Reviewing substitutions in a nanobody against CyaY

The target is the iron-sulfur cluster assembly protein CyaY from Alteromonadales.

Target sequence: MALDHSQYHQLADAVLDHITATIDDADLDLDYEQAGNVLELECADDSQIIINKQEAMNQIWVATKFGGFHFSYEEGEWKDDRSGVELYGFLAEAITKQGGEVIRF

Starting nanobody, numbered sequentially along the chain: QWQLVESGGGLVQAGGSLRLSCTASGFTRRPLQTAWYRQTAGNEREWVAFIDEDDRTAYAKSVKGRFTISRDNAKNTVYLQMNSLKPEDTAVYYCATAGLDSSGLLKQHWGQGTPVTVSS

Co-folded model of the target and the binder:
């Protein structure tokens, strides 16, 4: 069953909140700024990871040095619609490969 | 260094068309993704359309079927073709493009905006 507007934002906002809370709790060289539906992570080398809420598709879109990924909510997890990779594991790996920091979400 | 230049805005009557352009220069690789947003006074920016490096597209419900996003990689330009324009489409339109800079770092840049006014 497709997510309605309220369900999508509840789930997607929880993801963005978890990401920022985890970064806030860690002593890492990793910053972020959030404006509306866009969360921009800034790595130590000044490269970015761009996380977008995409309600029109019920997805979270992530741009990394390695390309763009589109995560859908499936049975308690957010998975990329091409590769099936889980969002948090992917994001942690991207942060390490781009900025060298180790983080666990 | 990256530069984004938006163009194509202006005044148009309801039912008319405009084509917006977002041209990226100063980077060594093609952009990974571009999104268009719009903003009216006193409101947050509203997402309008998206295109990624594989030409996957998405549109806000309010514009789907009327707007088309497309890309010309040779010109590093993304277009937003806006047809069947309505007064409620009046806004400043911004593009945001994420891509690799000359050092190979992923960066997102925002344009300065191009105003669109749709009169009845």
């Amino acid at each position: 069953m497709a997510l309605d507007h309220s369900q999508y934002h509840q789930l997607a906002d929880a993801v963005l909140d978890h990401i920022t809370a985890t970064i806030d709790d860690a002593d890492l060289d990793l910053d972020y700024e959030q404006a509306g539906n866009v969360l921009e992570l800034e790595c130590a080398d000044d490269s970015q990871i761009i996380i977008n809420k995409q309600e029109a598709m019920n997805q979270i879109w992530v741009a990394t040095k390695f390309g763009g990924f589109h995560f859908s909510y499936e049975e308690g997890e957010w998975k990329d619609d091409r590769s099936g990779v889980e969002l948090y594991g992917f994001l942690a790996e991207a942060i390490t490969k781009q900025g060298g920091e180790v983080i666990r979400f | 260094q990256w530069q984004l230049v938006e163009s194509g805005g202006g005044l148009v009557q309801a039912g008319g068309s405009l084509r917006l352009s977002c041209t990226a220069s100063g980077f060594t690789r093609r952009p990974l993704q571009t999104a268009w947003y719009r903003q009216t006074a006193g409101n947050e920016r509203e997402w309008v359309a998206f295109i990624d490096e594989d030409d996957r597209t998405a549109y806000a419900k309010s514009v789907k079927g009327r707007f088309t996003i497309s890309r010309d990689n040779a010109k590093n330009t993304v277009y937003l073709q806006m047809n069947s324009l309505k007064p409620e489409d009046t806004a400043v339109y911004y593009c945001a493009t994420a891509g690799l800079d000359s050092s190979g770092l992923l960066k997102q840049h925002w344009g300065q905006g191009t105003p669109v006014t749709v009169s009845s």

All structures and binding outcomes described here are computed, and none has been measured.

The first variant carries F50V in CDR2, where Phe50 rests against the target's Trp61. Predicted binding is improved, and this becomes the working design. Val50 still touches Trp61, and the binder's Asp52 now does too, although its Gln33 and Ala58 lose contact with target Ala63 and Trp61, respectively. The smaller side chain may leave Asp52 room to approach the ring.

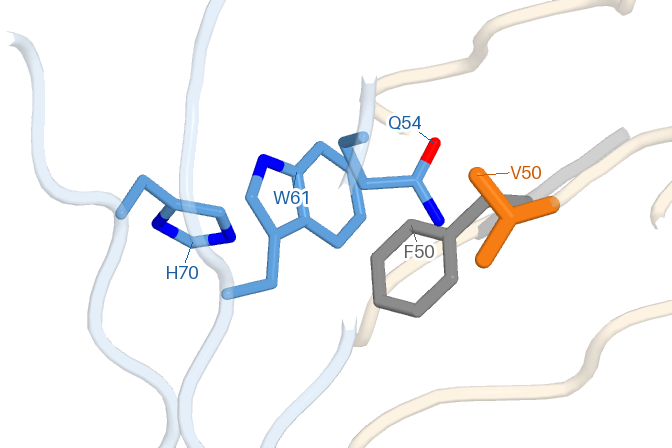
F50V, with the old side chain in gray, the new one in orange, and target Gln54, Trp61 and His70 in blue. Each close-up shows one of several predicted models, with close polar atoms joined by dashes; the text goes by what most predictions agree on, which may be fewer bonds.

L32A/E53M alters Leu32 in CDR1, which lies against target Gly67, and Glu53 in CDR2, which only grazes Gly67 and Gly68. The modelled interface deteriorates sharply. Neither new residue makes more than glancing contact. Glycines leave the target's backbone exposed, and alanine is probably too short to cover it, though the methionine may share the blame.

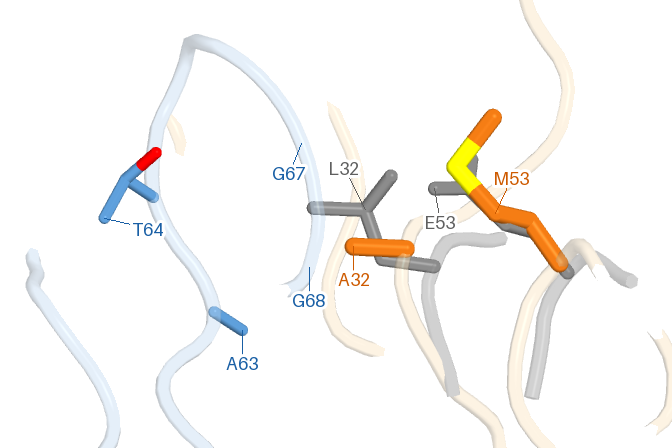
L32A/E53M beside target Ala63, Thr64, Gly67 and Gly68.

In CDR3, L106H/K107N replaces two neighbours. Leu106 forms a backbone-to-backbone hydrogen bond with target Gln48 and contacts Gln48, Thr64 and Lys65, while Lys107 lies on target Asp46 and Ser47. This variant is expected to be a much weaker binder. It cannot be placed reliably on the target, so lost hydrophobic packing and lost positive charge are only possible explanations.

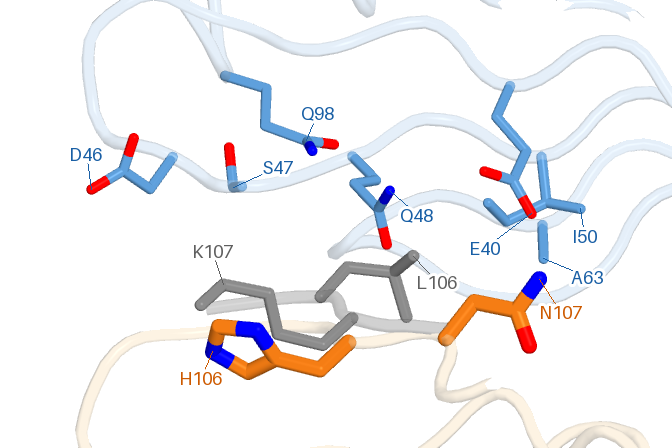
L106H/K107N laid onto the working design's pose, with target Glu40, Asp46, Ser47, Gln48, Ile50, Ala63 and Gln98.

D52I removes a CDR2 aspartate that touches target Trp61 and hydrogen-bonds to His70. The substitution is predicted to be harmful. Ile52 contacts both rings but cannot make the bond, and the binder's Arg56 switches from packing against His70 to bonding with it. This spot appears to suit a polar partner better than added hydrophobic surface.

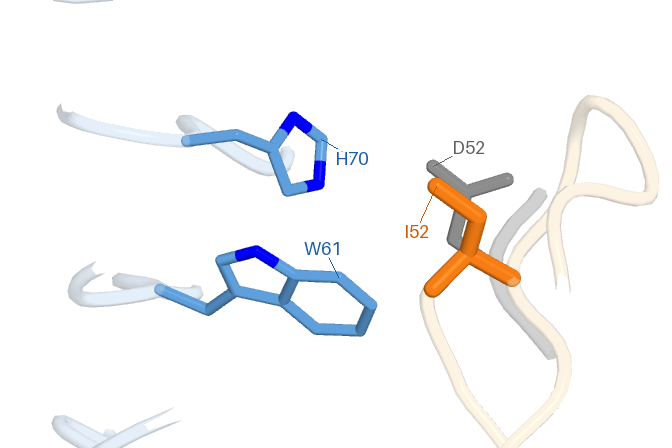
D52I with target Trp61 and His70.

T57S/L106W changes Thr57 in CDR2, which brushes target Met57, and Leu106, which sits against target Gln48, Thr64 and Lys65. Predicted binding is reduced. Ser57 has no lasting contact. Trp106 extends to target Ile50 and Ala63, but the binder's Leu100 leaves Lys65 and its Lys107 leaves Asp46 and Ser47. The bulky indole may gain contact at its neighbours' expense.

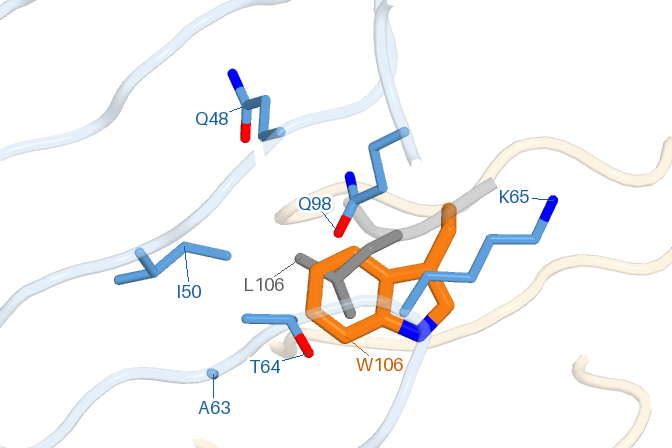
L106W among target Gln48, Ile50, Ala63, Thr64, Lys65 and Gln98.

L32I/V50F/L106F involves all three loops: Leu32 on target Gly67, Val50 on Trp61, and Leu106 on Gln48, Thr64 and Lys65. The result is expected to be a weaker binder. Ile32 adds target Ala63, and Phe106 adds Ile50 and Ala63. However, the binder's Asp52 comes away from Trp61 and its Lys107 from Asp46 and Ser47. These losses may outweigh the gains, but no single substitution can be blamed.

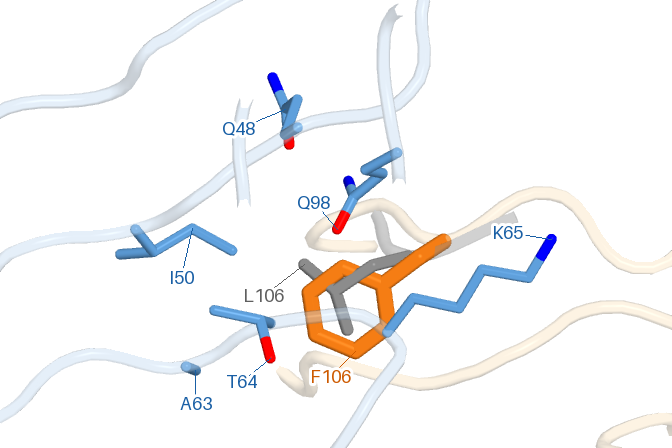
L106F with target Gln48, Ile50, Ala63, Thr64, Lys65 and Gln98.

L106K puts a charge in place of the leucine that meets target Gln48, Thr64 and Lys65. Predicted binding is greatly reduced, and no dependable bound arrangement emerges. A lysine is probably costly to bury here, particularly beside the positive charge of the target's Lys65.

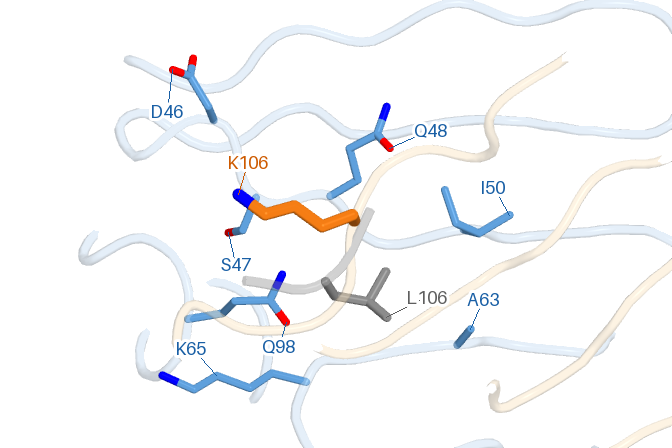
L106K laid onto the working design's pose, with target Asp46, Ser47, Gln48, Ile50, Ala63, Lys65 and Gln98.

L32I/V50F/Q108L again changes the residues facing target Gly67 and Trp61, now along with Gln108 in CDR3. That glutamine hydrogen-bonds to target Glu40, touches Ile50 and has a backbone hydrogen bond to Gln48. The modelled interface deteriorates. Leu108 keeps the latter two contacts but merely rests against Glu40, and Ile32 adds target Lys65. The binder's Asp52 again loses Trp61, which could explain the result, as could the missing bond to Glu40.

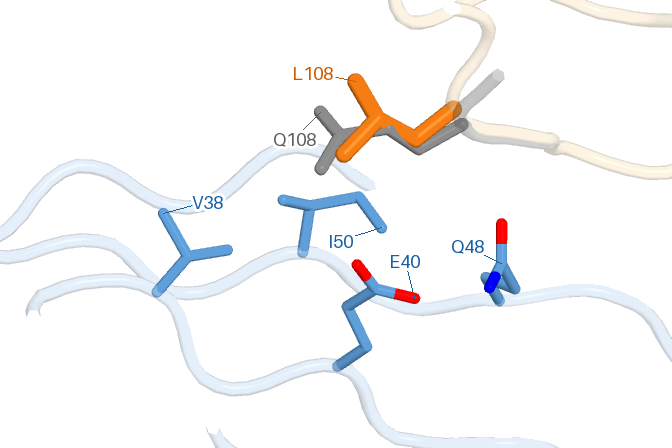
Q108L near target Val38, Glu40, Gln48 and Ile50.

V50G strips away the valine side chain that meets target Trp61. This is predicted to be harmful. Gly50 makes no stable contact, and the binder's Asp52 also loses Trp61, although its Ala58 regains it. The indole seems to need some hydrophobic cover from position 50.

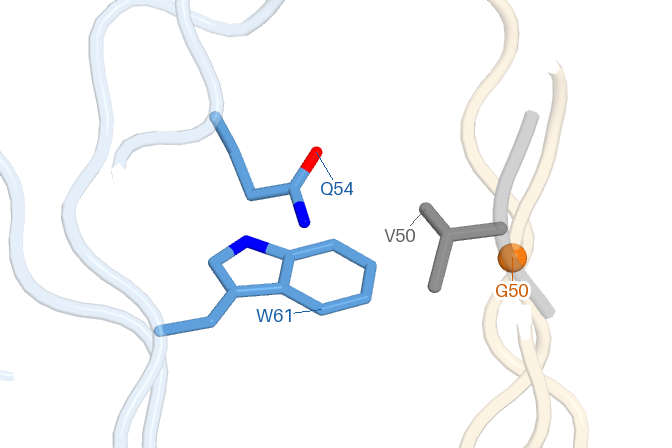
V50G opposite target Gln54 and Trp61.

L106F/K107R replaces the leucine on target Gln48, Thr64 and Lys65 and the lysine on target Asp46 and Ser47. The modelled interface improves, and both substitutions join V50 in the working design. Phe106 keeps the backbone bond to Gln48 and spreads over target Ile50, Ala63, Thr64 and Lys65. Arg107 forms a salt bridge with target Glu42, bonds to the backbone of Asp46 and leans on Gln48. Elsewhere, the binder's Arg29 and Gln33 gain hydrogen bonds to the target's Lys65 backbone and Asn52, respectively. A ring on a nonpolar patch and a guanidinium beside acidic residues are both plausible contributors.

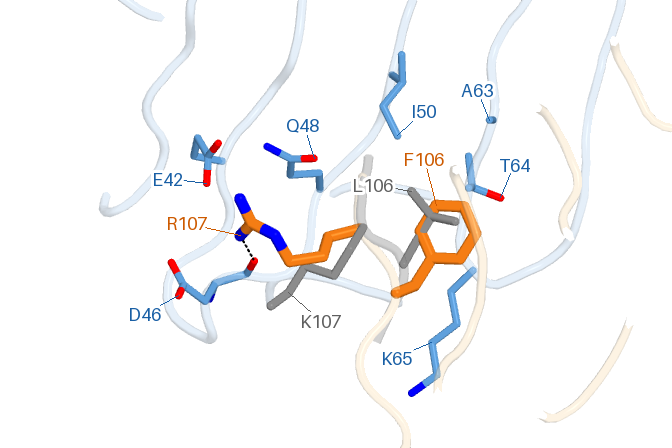
L106F/K107R with target Glu42, Asp46, Gln48, Ile50, Ala63, Thr64 and Lys65.

L32I on its own reshapes the CDR1 leucine, which now covers target Ala63 as well as Gly67. Predicted binding is essentially unchanged, and the working design keeps leucine. Ile32 touches the same two residues, suggesting that this surface accepts either branching pattern.

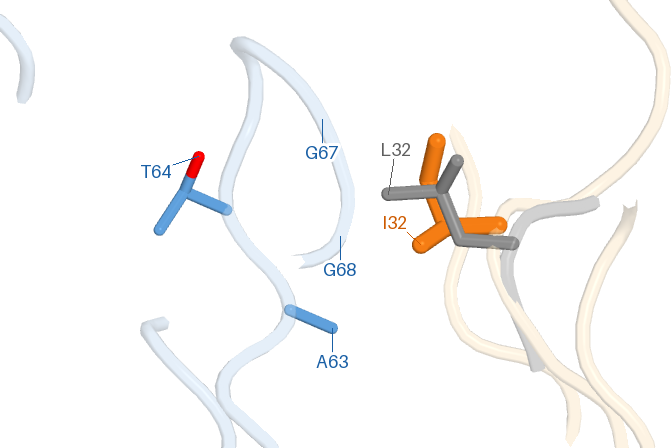
L32I beside target Ala63, Thr64, Gly67 and Gly68.

Q33F/E53D/Q108L changes Gln33 in CDR1, which bonds to target Asn52, and Glu53, which has no steady partner. It also changes Gln108, which still engages target Gln48 and Ile50 but no longer bonds to Glu40. The combination is predicted to be helpful, and all three are carried forward. Phe33 trades the hydrogen bond for packing on target Ala63, Asp53 stays free, and Leu108 preserves the glutamine's contacts. Better hydrophobic matching to Ala63 and Ile50 is a likely reason, although the contributions are not separated.

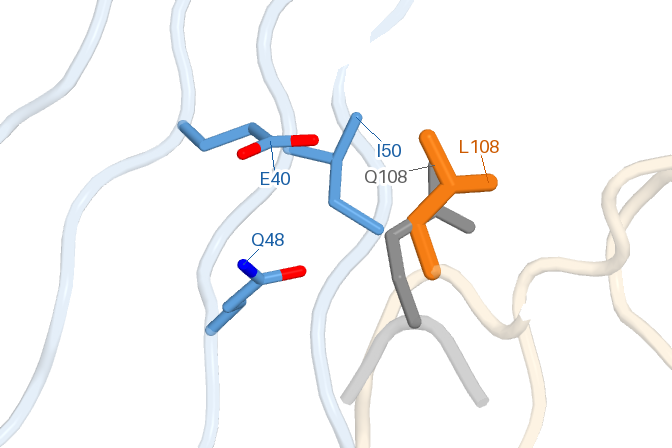
Q108L with target Glu40, Gln48 and Ile50.

L32I/V50F/L100T alters Leu32 on target Ala63 and Gly67, Val50 on Trp61, and CDR3's Leu100 on Lys65. The set is predicted to be harmless but is not adopted. Ile32 and Phe50 keep those partners, while Thr100 hardly reaches Lys65. The binder's Asp52 loses Trp61, but its Phe33 gains target Ile50 and its Phe106 gains Gln48, which may compensate.

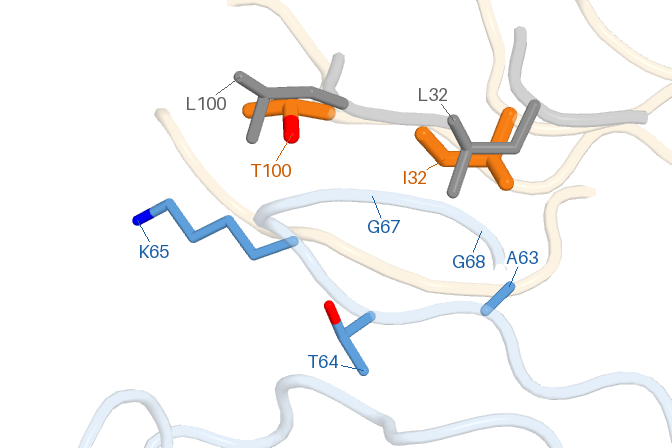
L32I/L100T near target Ala63, Thr64, Lys65, Gly67 and Gly68.

F33Q/F106L reverts two phenylalanines that both touch target Ala63, with Phe106 also covering Thr64 and Lys65. The variant is expected to be a weaker binder. Gln33 only skims the target and does not recover its bond to Asn52, while Leu106 holds Ala63 and Thr64 but loses Lys65. Removing both rings probably leaves this patch too thinly covered.

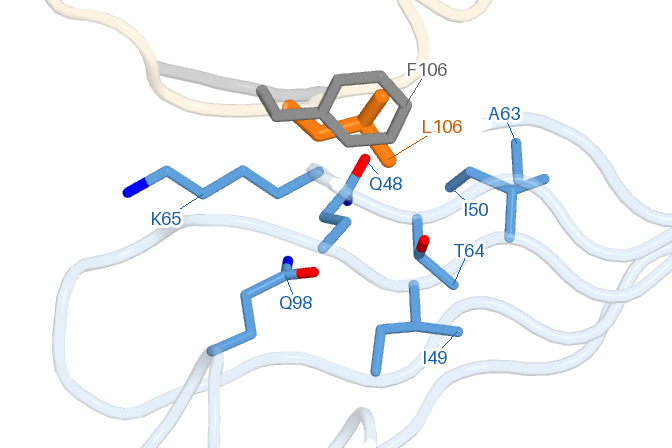
F106L among target Gln48, Ile49, Ile50, Ala63, Thr64, Lys65 and Gln98.

V50Y/A58L enlarges two CDR2 residues, Val50 against target Trp61 and Ala58 against Met57. The modelled interface deteriorates severely. Tyr50 still meets Trp61, but Leu58 leaves Met57 and only brushes target Lys53, Gln54 and Ala56. The binder's Asp52 loses its bond to His70, and its Phe33 and Trp47 lose target Ala63 and Gln54, respectively. The added bulk may push this face of the nanobody out of position.

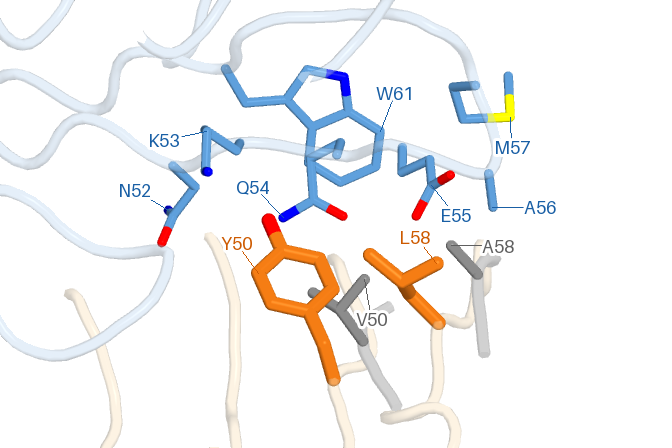
V50Y/A58L with target Asn52, Lys53, Gln54, Glu55, Ala56, Met57 and Trp61.

R56E/R107H replaces two arginines. Arg56 in CDR2 lies on target His70 and pairs with Asp81, close to the like-charged Arg82, while Arg107 pairs with target Glu42 and contacts Asp46 and Gln48. Predicted binding is much reduced, with no trustworthy placement of the binder. A glutamate facing Asp81 would plausibly be repelled, and histidine is unlikely to sustain the bridge to Glu42.

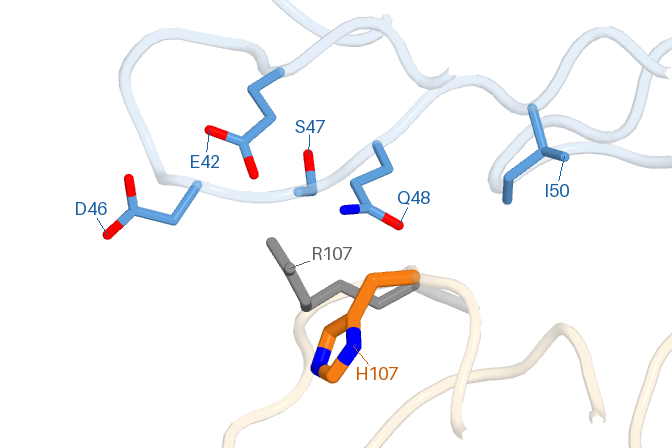
R107H near target Glu42, Asp46, Ser47, Gln48 and Ile50.

R107K keeps the charge of the arginine that engages target Glu42, Asp46 and Gln48. Predicted binding is about the same, and arginine stays. Lys107 retains only the packing on Gln48, and the binder's Leu100 slips off Lys65. The salt bridge therefore seems dispensable here, though a positive charge near these acids may still help.

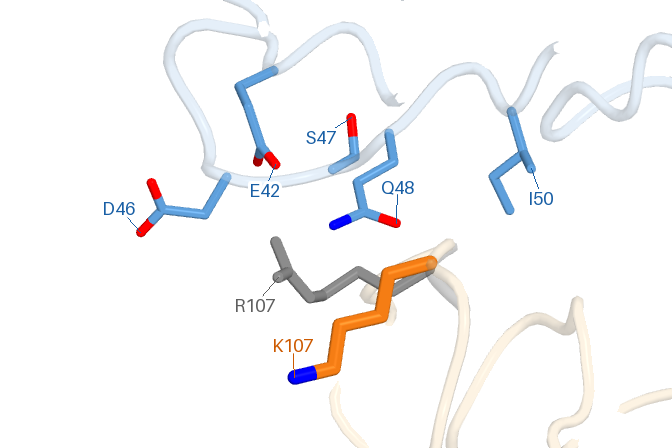
R107K near target Glu42, Asp46, Ser47, Gln48 and Ile50.

V50F/L100I/F106L changes Val50 on target Trp61, Leu100 on Lys65, and Phe106 on Ala63, Thor64 and Lys65. Together they are predicted to be very harmful. Ile100 scarcely reaches Lys65, but Phe50 and Leu106 keep the earlier partners, and Leu106 and the binder's Phe33 both add target Ile50. The contacts do not explain so large a drop.

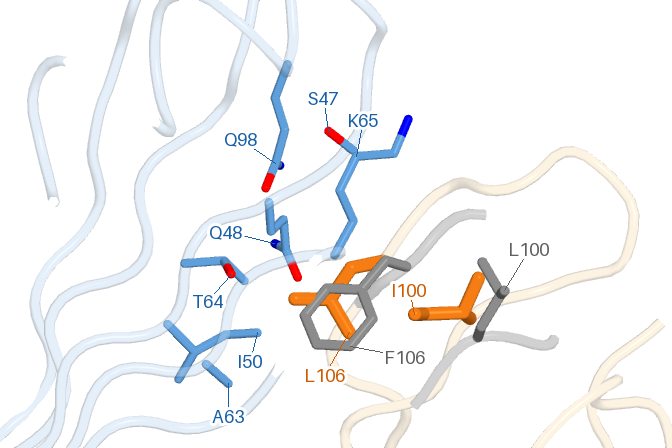
L100I/F106L with target Ser47, Gln48, Ile50, Ala63, Thr64, Lys65 and Gln98.

F106L alone removes the ring lying over target Ala63, Thor64 and Lys65. It is predicted to be harmless, and the working design keeps phenylalanine. Leu106 maintains the backbone bond to target Gln48 and exchanges Lys65 for Ile50. Since leucine suffices, the losses in the two earlier variants containing F106L probably arise from F33Q and from V50F/L100I, alone or in combination with it.

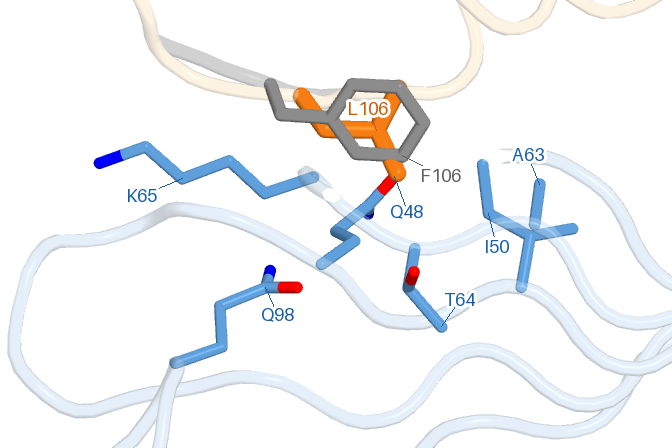
F106L with target Gln48, Ile50, Ala63, Thr64, Lys65 and Gln98.

The best design overall carries Q33F/F50V/E53D/L106F/K107R/Q108L. Its interface is modelled with confidence, and it is expected to be a much stronger binder than the starting nanobody.

Final sequence: QWQLVESGGGLVQAGGSLRLSCTASGFTRRPLFTAWYRQTAGNEREWVAVIDDDDRTAYAKSVKGRFTISRDNAKNTVYLQMNSLKPEDTAVYYCATAGLDSSGLFRLHWGQGTPVTVSS

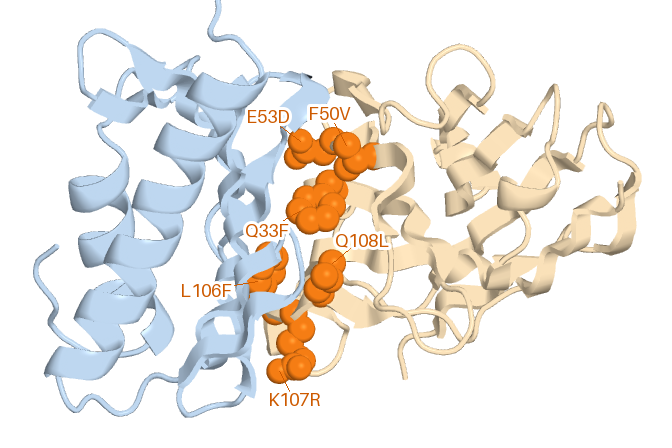
The final complex, with the target in pale blue, the binder in pale orange and side chains that differ from the start as orange spheres.

The predictions favor a binder that covers the target's Ile50, Ala63, Thr64, Lys65 and Gly67 with hydrophobic side chains, while CDR3 positions 106 and 108 make backbone hydrogen bonds to target Gln48. On the binder, that means leucine or isoleucine at 32, phenylalanine at 33, and phenylalanine or leucine at 106. Leucine fits at 108, although its own benefit is never isolated. Against target Trp61, valine is the most dependable choice at binder position 50, with phenylalanine tolerated in one later combination.

Around this core, the models favor polar partners: binder Asp52 for target His70, and arginine or lysine at 107 near target Glu42 and Asp46. The best design also keeps salt bridges from its Asp54 to target Arg82 and its Arg56 to target Asp81, neither tested alone.

The predictions argue against lysine at binder position 106, glycine at 50 and isoleucine at 52. On the less direct evidence of combined substitutions, they also discourage alanine at 32, histidine or tryptophan at 106, a negative charge at 56, and enlarging 50 and 58 together. Even conservative hydrophobic swaps at 50, 100 and 106 can greatly reduce predicted binding when made at once.